How a three-helix minibinder was reshaped against a nucleotide kinase

The target is a nucleotide kinase; the sequence shown may be only one of its domains.

Target sequence: MINKELKFIADYYGLENQLGKCIEELNELVEALSCKNIDHVQEEVADVENMLEQIKYLLGLSDYSIRCIRLGKTFRQLTRMVNQDPSIAVKIQALRTADNKEPGYDSVNEPKHYKLDGLDIESIDVIRAVLGENGFKAFCRGNALKYLIRADNKGGLEDLEKARVYLSWEIDGRNPNESKTKTYEEK

The binder is a 65-residue minibinder with three helices.

Starting design: MKNFSREEIITIFEKILSFYEAMGDEDSEGMIQLLRQALEEADEMSDQELKETLMFVREFLLNGA

Predicted structure:
Amino acid sequence: MINKELKFIADYYGLENQLGKCIEELNELVEALSCKNIDHVQEEVADVENMLEQIKYLLGLSDYSIRCIRLGKTFRQLTRMVNQDPSIAVKIQALRTADNKEPGYDSVNEPKHYKLDGLDIESIDVIRAVLGENGFKAFCRGNALKYLIRADNKGGLEDLEKARVYLSWEIDGRNPNESKTKTYEEK
Amino acid sequence: MKNFSREEIITIFEKILSFYEAMGDEDSEGMIQLLRQALEEADEMSDQELKETLMFVREFLLNGA
Repeated sequence: MINKELKFIADYYGLENQLGKCIEELNELVEALSCKNIDHVQEEVADVENMLEQIKYLLGLSDYSIRCIRLGKTFRQLTRMVNQDPSIAVKIQALRTADNKEPGYDSVNEPKHYKLDGLDIESIDVIRAVLGENGFKAFCRGNALKYLIRADNKGGLEDLEKARVYLSWEIDGRNPNESKTKTYEEK
Repeated sequence: MKNFSREEIITIFEKILSFYEAMGDEDSEGMIQLLRQALEEADEMSDQELKETLMFVREFLLNGA
């Protein structure tokens, strides 16, 4: 979420102006990097960061989507580095383990299902299998809330329909409209 | 998630990508790009790299709702 003061500045000048200013600051950063002047680089990095926050806001770019893209690219870069220099693999593994708890208990005590349930199932059933039952309910509830909040400002009835579908999945657990008898049958 | 085989992880990526492409929501573009990139590079990724990517996708699902 953009700083409120940066939002005010962006709204005051508008997209066209702030695009030009961002390009100007990027050119100044290029110059600073070329000269290797550390103090100048620090100043221009700060200017560029403020401009990028405004540009993201003015263009309606999702911070969440950008963060995910950045993390994916970082992951791929580390993978390429390990492929070129396997000696760093242990260090990279240690960095990742320090941020995450070891997968625990469930991986050892889940003998009933040695493979993903329903690899031939619909996409929502795959998401349930990945998240587990509690995670799936939270996923459904969070998405339903998102669409309900958004409906008046953007998607209208379509967003309400999406919210209804997510709630139905949470309540029924699976294919809420399929109900009926087990017509599923034997093939 | 250490229980999924390489083939299962790739299938998971394909199904989740298909889900978000069908939803058509602009807020899903980050997940779509992540999964497209992972699938495009999957043949060059180790089993461990695929598992780590899956953990990341899982966090994305829980935090991006």

The site is largely helical. Its greasy part includes the target's Leu116, Val126, Ile127, Val130, Leu131, Phe139 and Trp169. Around this lie the target's Tyr64, Cys68 and Phe75, and basic residues such as Arg67, Lys146, Arg150 and Lys162. In the starting design, Ile12 and Phe19 on helix 1 and Leu61 on helix 3 covered greasy surface, while Asp25, in the loop after helix 1, faced basic residues.

Every structure and every outcome below was computed, not measured at the bench. Each variant was compared with the working design, the best so far, and replaced it only if predicted to bind better.

1. The first variant carried two mutations: aspartate in place of Ser28, in a loop, and tyrosine in place of Phe60, on helix 3. Together they were expected to enhance affinity, and the variant became the working design. Neither residue at position 28 had a steady target contact. Phe60 had packed against the target's Tyr64 and Cys68; Tyr60 kept only Cys68. As the pose shifted, the binder's Lys15 reached the target's Glu122 and Leu61 reached Ile127. These contacts don't show which mutation helped.

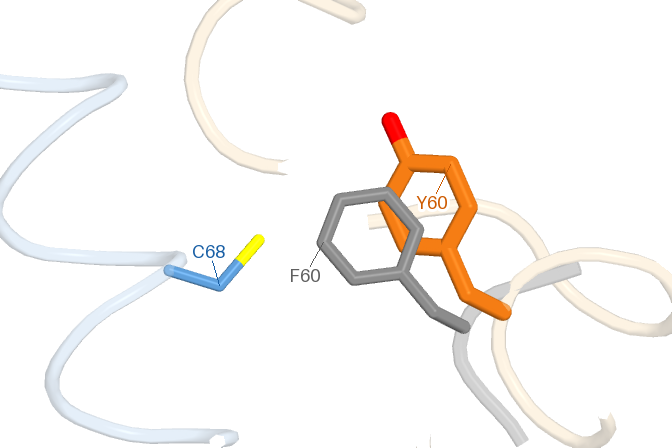
Tyrosine in place of Phe60, near the target's Cys68 (old side chain gray, new one orange, target residues blue). Throughout, dashed lines are the polar contacts of just the one model drawn; the discussion ignores those that don't recur across predictions.

2. The next variant had leucine in place of Gly24, in the loop after helix 1, and asparagine in place of Phe56, on helix 3. It was expected to reduce affinity, so the working design stayed. Phe56 had packed on the target's Ser65 and Cys68, whereas Asn56 had no steady contact. Leu24 only grazed the target's Lys162. A likely reason is that the small, polar asparagine could not replace the phenylalanine ring's packing.

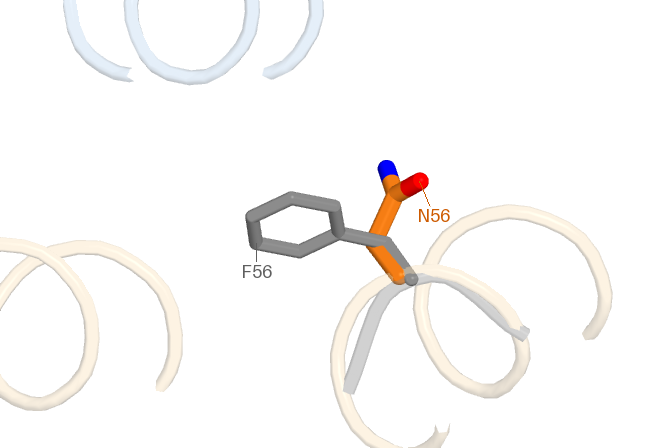
Asparagine in place of Phe56, with no target residue close enough to be drawn.

3. Here leucine took the place of Ile16, on helix 1, and asparagine the place of Leu61, on helix 3. The pair was expected to reduce affinity greatly and was dropped. Leu61 had sat among the target's Ile127, Leu131 and Phe139, while Ile16 had made only light contact with Val126 and Ile127. The variant's placement was too uncertain for its new contacts to be read. Asparagine's polarity probably suited that greasy pocket poorly, though the two mutations were not separated.

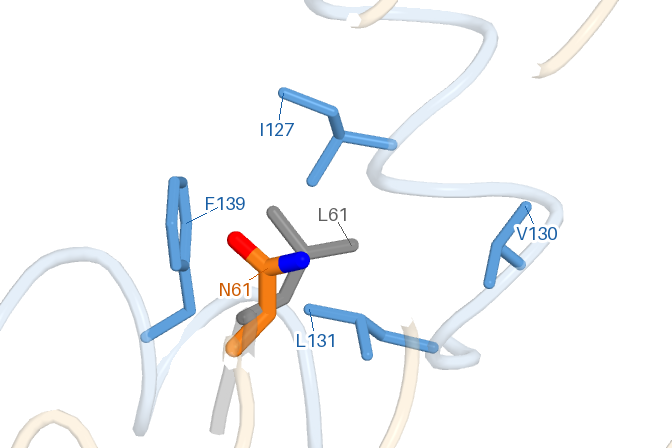
Asparagine in place of Leu61, with the target's Ile127, Val130, Leu131 and Phe139.

4. This variant paired aspartate in place of Gln37, on helix 2, with methionine in place of Leu61. Predicted affinity was about unchanged, and the working design was kept. Met61 held the same three target contacts as Leu61, which fits one greasy side chain standing in for another. Gln37 had hydrogen-bonded to the target's Arg67; Asp37 merely brushed Arg76. Asp25 meanwhile traded its salt bridge with the target's Lys146 for one with Lys162, but came near the like-charged Asp159.

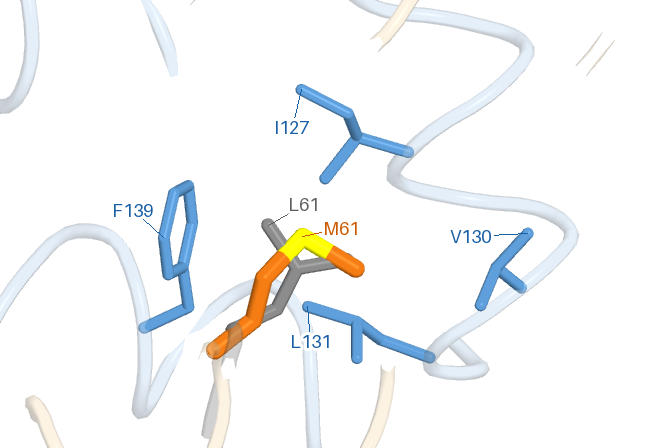
Methionine in place of Leu61, with the target's Ile127, Val130, Leu131 and Phe139.

5. Two mutations came together: tyrosine in place of Asp25 and glutamine in place of Phe56. They were expected to reduce affinity severely, so neither was carried forward. Asp25 had formed salt bridges with the target's Lys146 and Arg150 and a hydrogen bond to Tyr147. Tyr25 instead packed on Tyr147 and Tyr166, with a hydrogen bond to Tyr166. Gln56 lost the contacts of Phe56 with Ser65 and Cys68. Uncharged tyrosine cannot form those salt bridges, which may account for part of the loss.

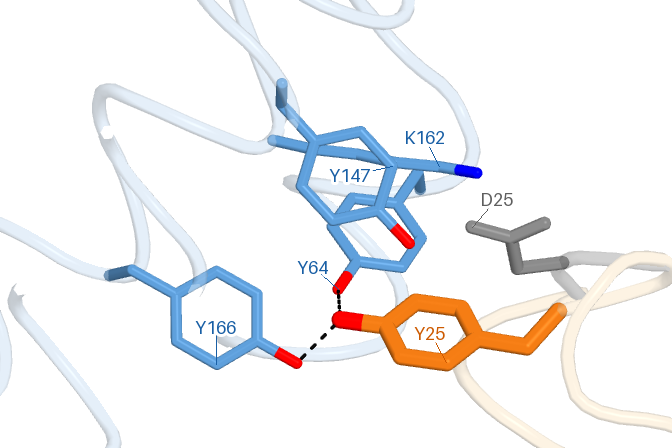
Tyrosine in place of Asp25, with the target's Tyr64, Tyr147, Lys162 and Tyr166.

6. At the start of the chain, tyrosine replaced Met1, and on helix 1 tryptophan took the place of Ile12. The expected effect was a large reduction in affinity, and the working design stood. Met1 had only touched the target's Val130, and Tyr1 had no steady contact. Both Ile12 and Trp12 packed on Val126 and Val130, so the contacts alone don't explain the drop. Tryptophan's much greater bulk may have fitted poorly there.

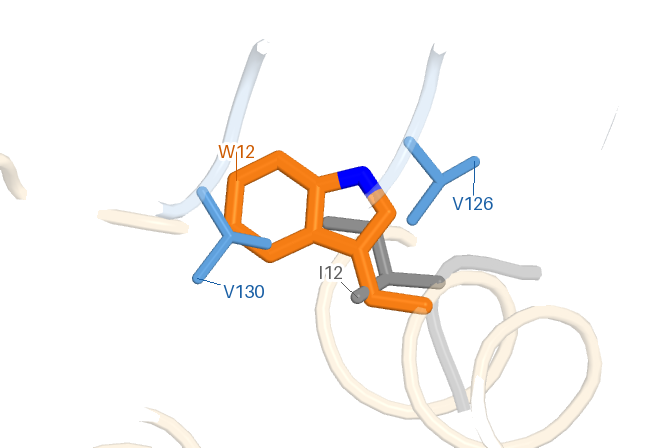
Tryptophan in place of Ile12, beside the target's Val126 and Val130.

7. Arginine in place of Gln37 was combined with methionine in place of Leu61. Hardly any change in affinity was expected, and the working design remained. Arg37 made no steady contact, so the hydrogen bond to the target's Arg67 was gone. Met61 kept the target's Ile127, Leu131 and Phe139 and added Val130. Its greasy contacts may have helped to hold the prediction level, although two mutations could also have offset each other.

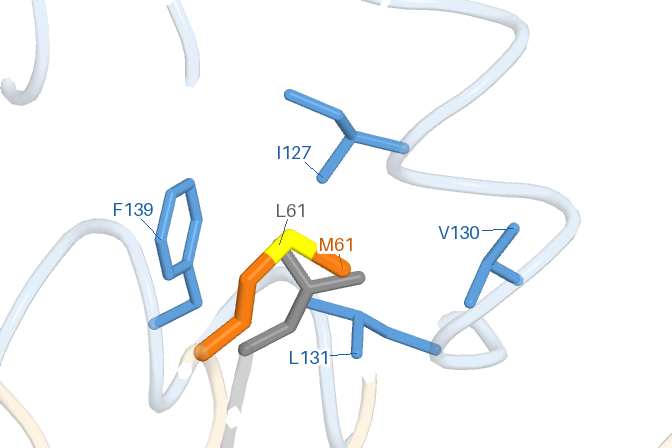
Methionine in place of Leu61, with the target's Ile127, Val130, Leu131 and Phe139.

8. The mutations here were arginine in place of Lys2, near the start of the chain, and isoleucine in place of Thr53, on helix 3. This variant was expected to enhance affinity and became the working design. Position 2 lacked a steady contact before and after. Thr53 had just touched the target's Tyr64, while Ile53 packed on it. The larger, greasier side chain plausibly helped, but the pair was not split.

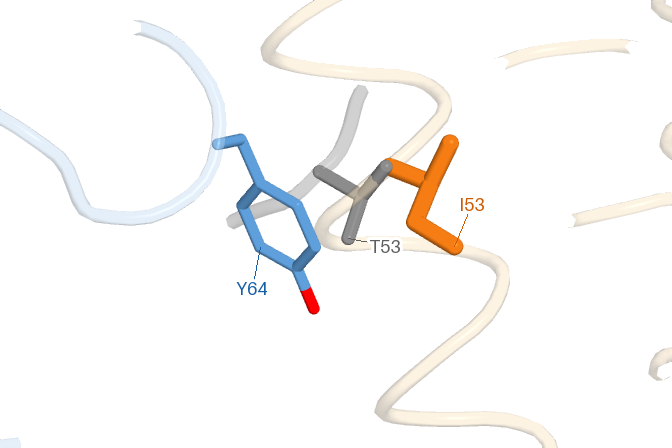
Isoleucine in place of Thr53, beside the target's Tyr64.

9. Next came proline in place of Asp43, near the end of helix 2, and leucine in place of Ile53. Affinity was expected to be enhanced again, and this became the working design. Position 43 had no steady contact either way. Leu53 kept the packing on the target's Tyr64, and the binder's Leu34 joined it there, while Glu52 moved off. That extra greasy contact may have contributed; proline's share is unknown.

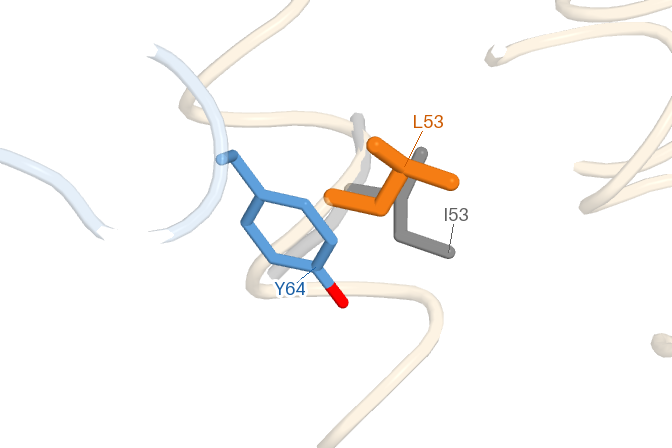
Leucine in place of Ile53, beside the target's Tyr64.

10. Two helix 1 mutations were made: aspartate in place of Ile12 and leucine in place of Phe19. The variant was expected to reduce affinity by a wide margin and was set aside. Asp12 still lay against the target's Val126 and Val130, where a negative charge is a poor match for greasy neighbors. Phe19 had packed on Leu119, Ile127, Phe139, Tyr166 and Trp169; Leu19 kept only Ile127, Phe139 and Trp169. Either change could have contributed.

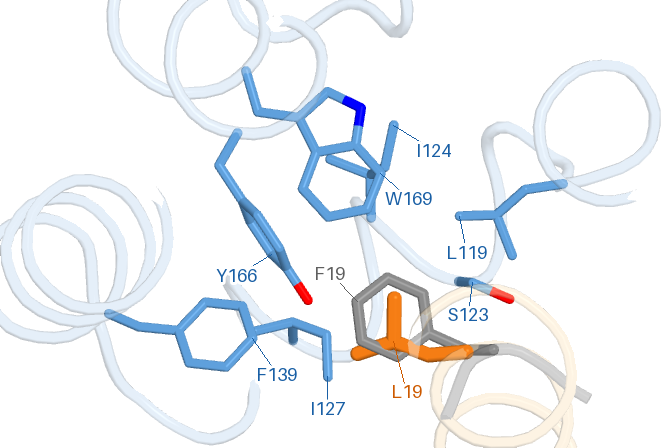
Leucine in place of Phe19, with the target's Leu119, Ser123, Ile124, Ile127, Phe139, Tyr166 and Trp169.

11. Glycine in place of Glu52, on helix 3, was joined by proline in place of Ala65, the last residue. This was expected to reduce affinity, leaving the working design unchanged. Contacts at both positions were slight: Gly52 brushed the target's Phe75, and Pro65 brushed Lys146. More was lost on helix 2, where Gln33 left Leu71 and Phe75 and Leu34 left Tyr64. How the mutations caused that shift is not clear.

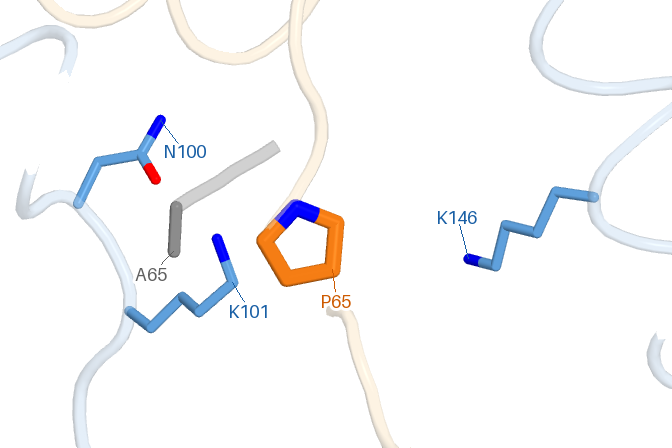
Proline in place of Ala65, near the target's Asn100, Lys101 and Lys146.

12. The mutations were proline in place of Glu29, on helix 2, and glutamate in place of Leu54, on helix 3. Together they were expected to reduce affinity drastically, and the working design held. Glu29 had packed on the target's Phe75; Pro29 packed on Ser65 instead. Leu54 and Glu54 both made only light contact with Val130. Gln33 and Leu34 again lost helix 2 contacts. Proline disrupts the regular hydrogen bonding of a helix, which may have mattered here.

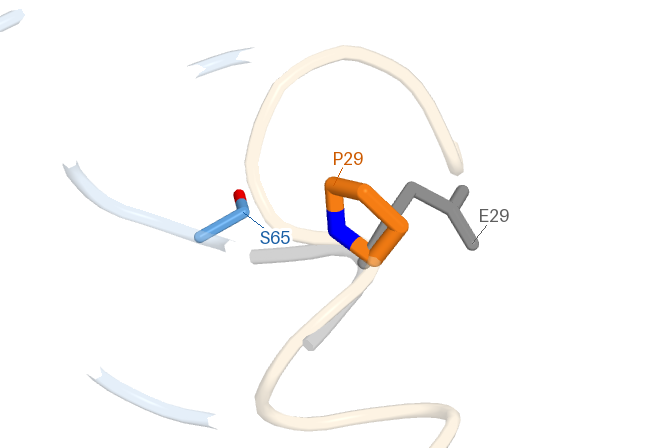
Proline in place of Glu29, beside the target's Ser65.

13. Phenylalanine in place of Ile12 accompanied methionine in place of Glu49, on helix 3. A large reduction in affinity was expected, so the pair was not kept. Phe12 packed on the target's Val126 and Val130, just as Ile12 had. Met49 even gained packing on Phe75 and Leu78, but the binder's Phe4, Glu29 and Gln33 each lost a contact. The bulkier ring at position 12 may have been hard to fit.

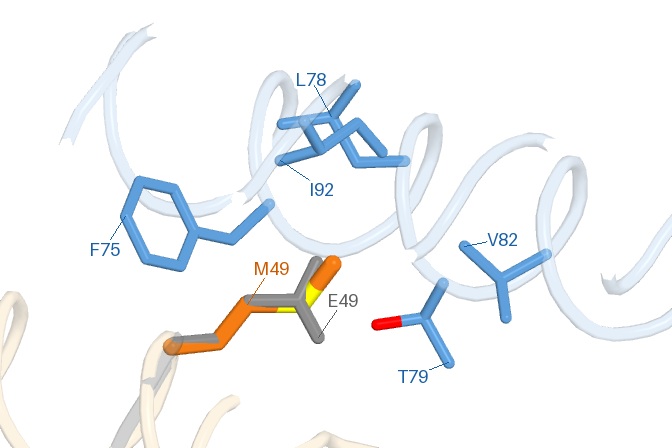
Methionine in place of Glu49, with the target's Phe75, Leu78, Thr79, Val82 and Ile92.

14. Aspartate in place of Glu21, on helix 1, was tried with glycine in place of Leu53. The variant was expected to reduce affinity, and the working design was retained. Position 21 touched the target's Lys115 only lightly in both cases. Leu53 had packed on Tyr64, which Gly53 barely reached, and Leu34 left Tyr64 too. Glycine has no side chain to cover that ring, a probable part of the loss.

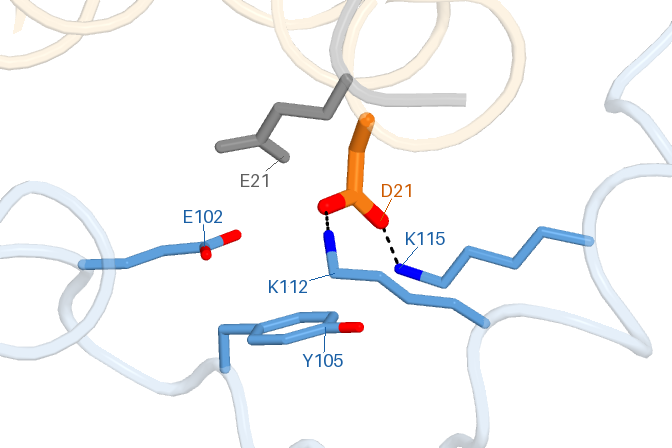
Aspartate in place of Glu21, near the target's Glu102, Tyr105, Lys112 and Lys115.

15. This variant had tyrosine in place of Phe19 and phenylalanine in place of Asp25. It was expected to reduce affinity strongly and went no further. Tyr19 gained a hydrogen bond to the target's Tyr166 and packing on Ile124, but lost Leu119 and Trp169. Phe25 packed on Lys146, Tyr147 and Arg150 without Asp25's salt bridges. Losing the negative charge among basic residues is one likely cost.

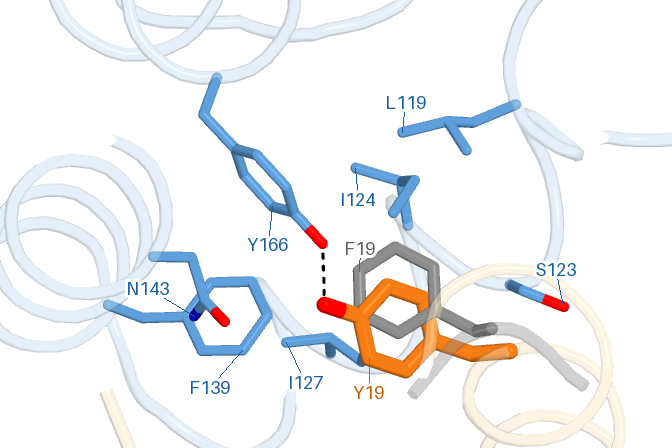
Tyrosine in place of Phe19, with the target's Leu119, Ser123, Ile124, Ile127, Phe139, Asn143 and Tyr166.

16. Leucine in place of Ile16 was paired with serine in place of Gln37. Affinity was expected to be reduced, and the working design stayed in place. Leu16 packed on the target's Val126 and Ile127 more firmly than Ile16 had. Ser37 lost the hydrogen bond to Arg67, Lys15 lost its backbone hydrogen bond to Ser123, and Leu34 lost Tyr64 and Arg67. The lost contacts agree with the outcome but don't say which mutation was responsible.

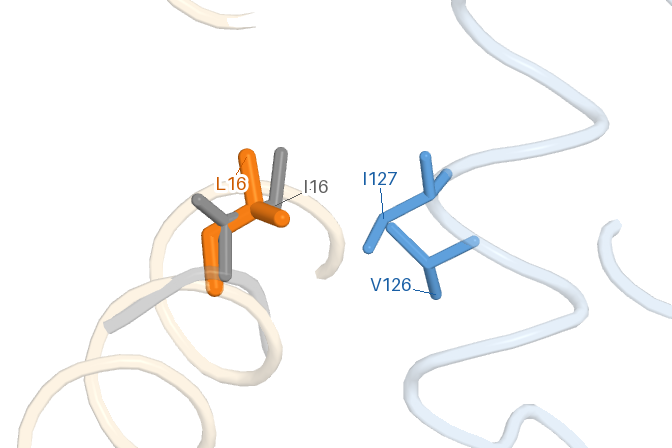
Leucine in place of Ile16, beside the target's Val126 and Ile127.

17. Leucine replaced Arg2, and isoleucine took the place of Phe19. The variant was expected to reduce affinity greatly and was rejected. Position 2 had no steady contact before or after. Ile19 packed on the target's Ser123, Ile127 and Trp169, but lost Leu119, Phe139 and Tyr166. Isoleucine is smaller and has no aromatic ring, so it probably filled this pocket less well.

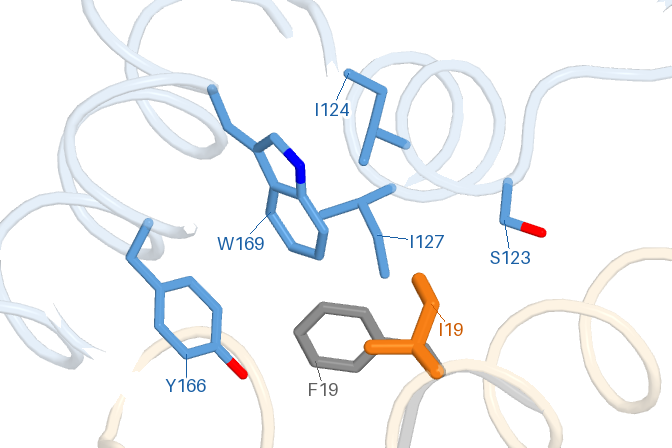
Isoleucine in place of Phe19, with the target's Ser123, Ile124, Ile127, Tyr166 and Trp169.

The best design overall was the ninth variant, predicted to bind far better than the starting design. It carries Arg2, Asp28, Pro43, Leu53 and Tyr60.

Final design: MRNFSREEIITIFEKILSFYEAMGDEDDEGMIQLLRQALEEAPEMSDQELKELLMFVREYLLNGA

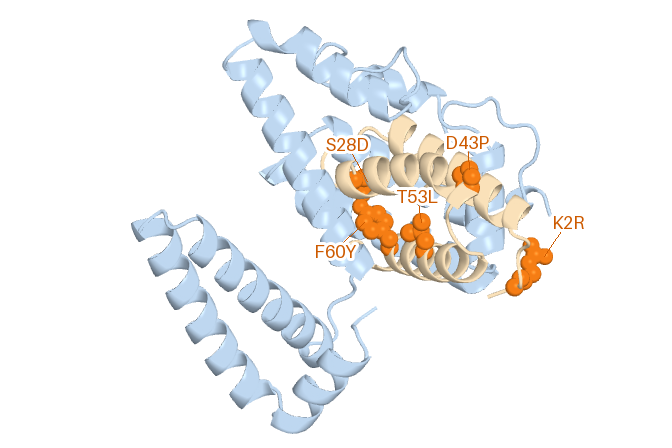
The whole final complex, target pale blue and binder pale orange, with the side chains that differ from the start as orange spheres.

What this target wants from a binder, as far as the predictions go, is a greasy core with charge at its edge. They favor phenylalanine at position 19, among the target's Leu119, Ile127, Phe139, Tyr166 and Trp169: leucine, tyrosine and isoleucine all came in variants that did much worse. They favor isoleucine at 12, against Val126 and Val130, over aspartate or a large aromatic. Position 61 wants a greasy side chain; leucine and methionine looked interchangeable, while asparagine came with a large loss. Phenylalanine at 56 looked better than asparagine or glutamine, and leucine at 53 suited the target's Tyr64 better than glycine.

At position 25, aspartate is favored, facing the target's Lys146 and Arg150; aromatic replacements came with large losses. Position 37 seemed more forgiving. The predictions advise against polar or charged side chains in the greasy core, and against proline at position 29, though proline at 43 was accepted. Because mutations always came in pairs, these remain leanings to test one at a time.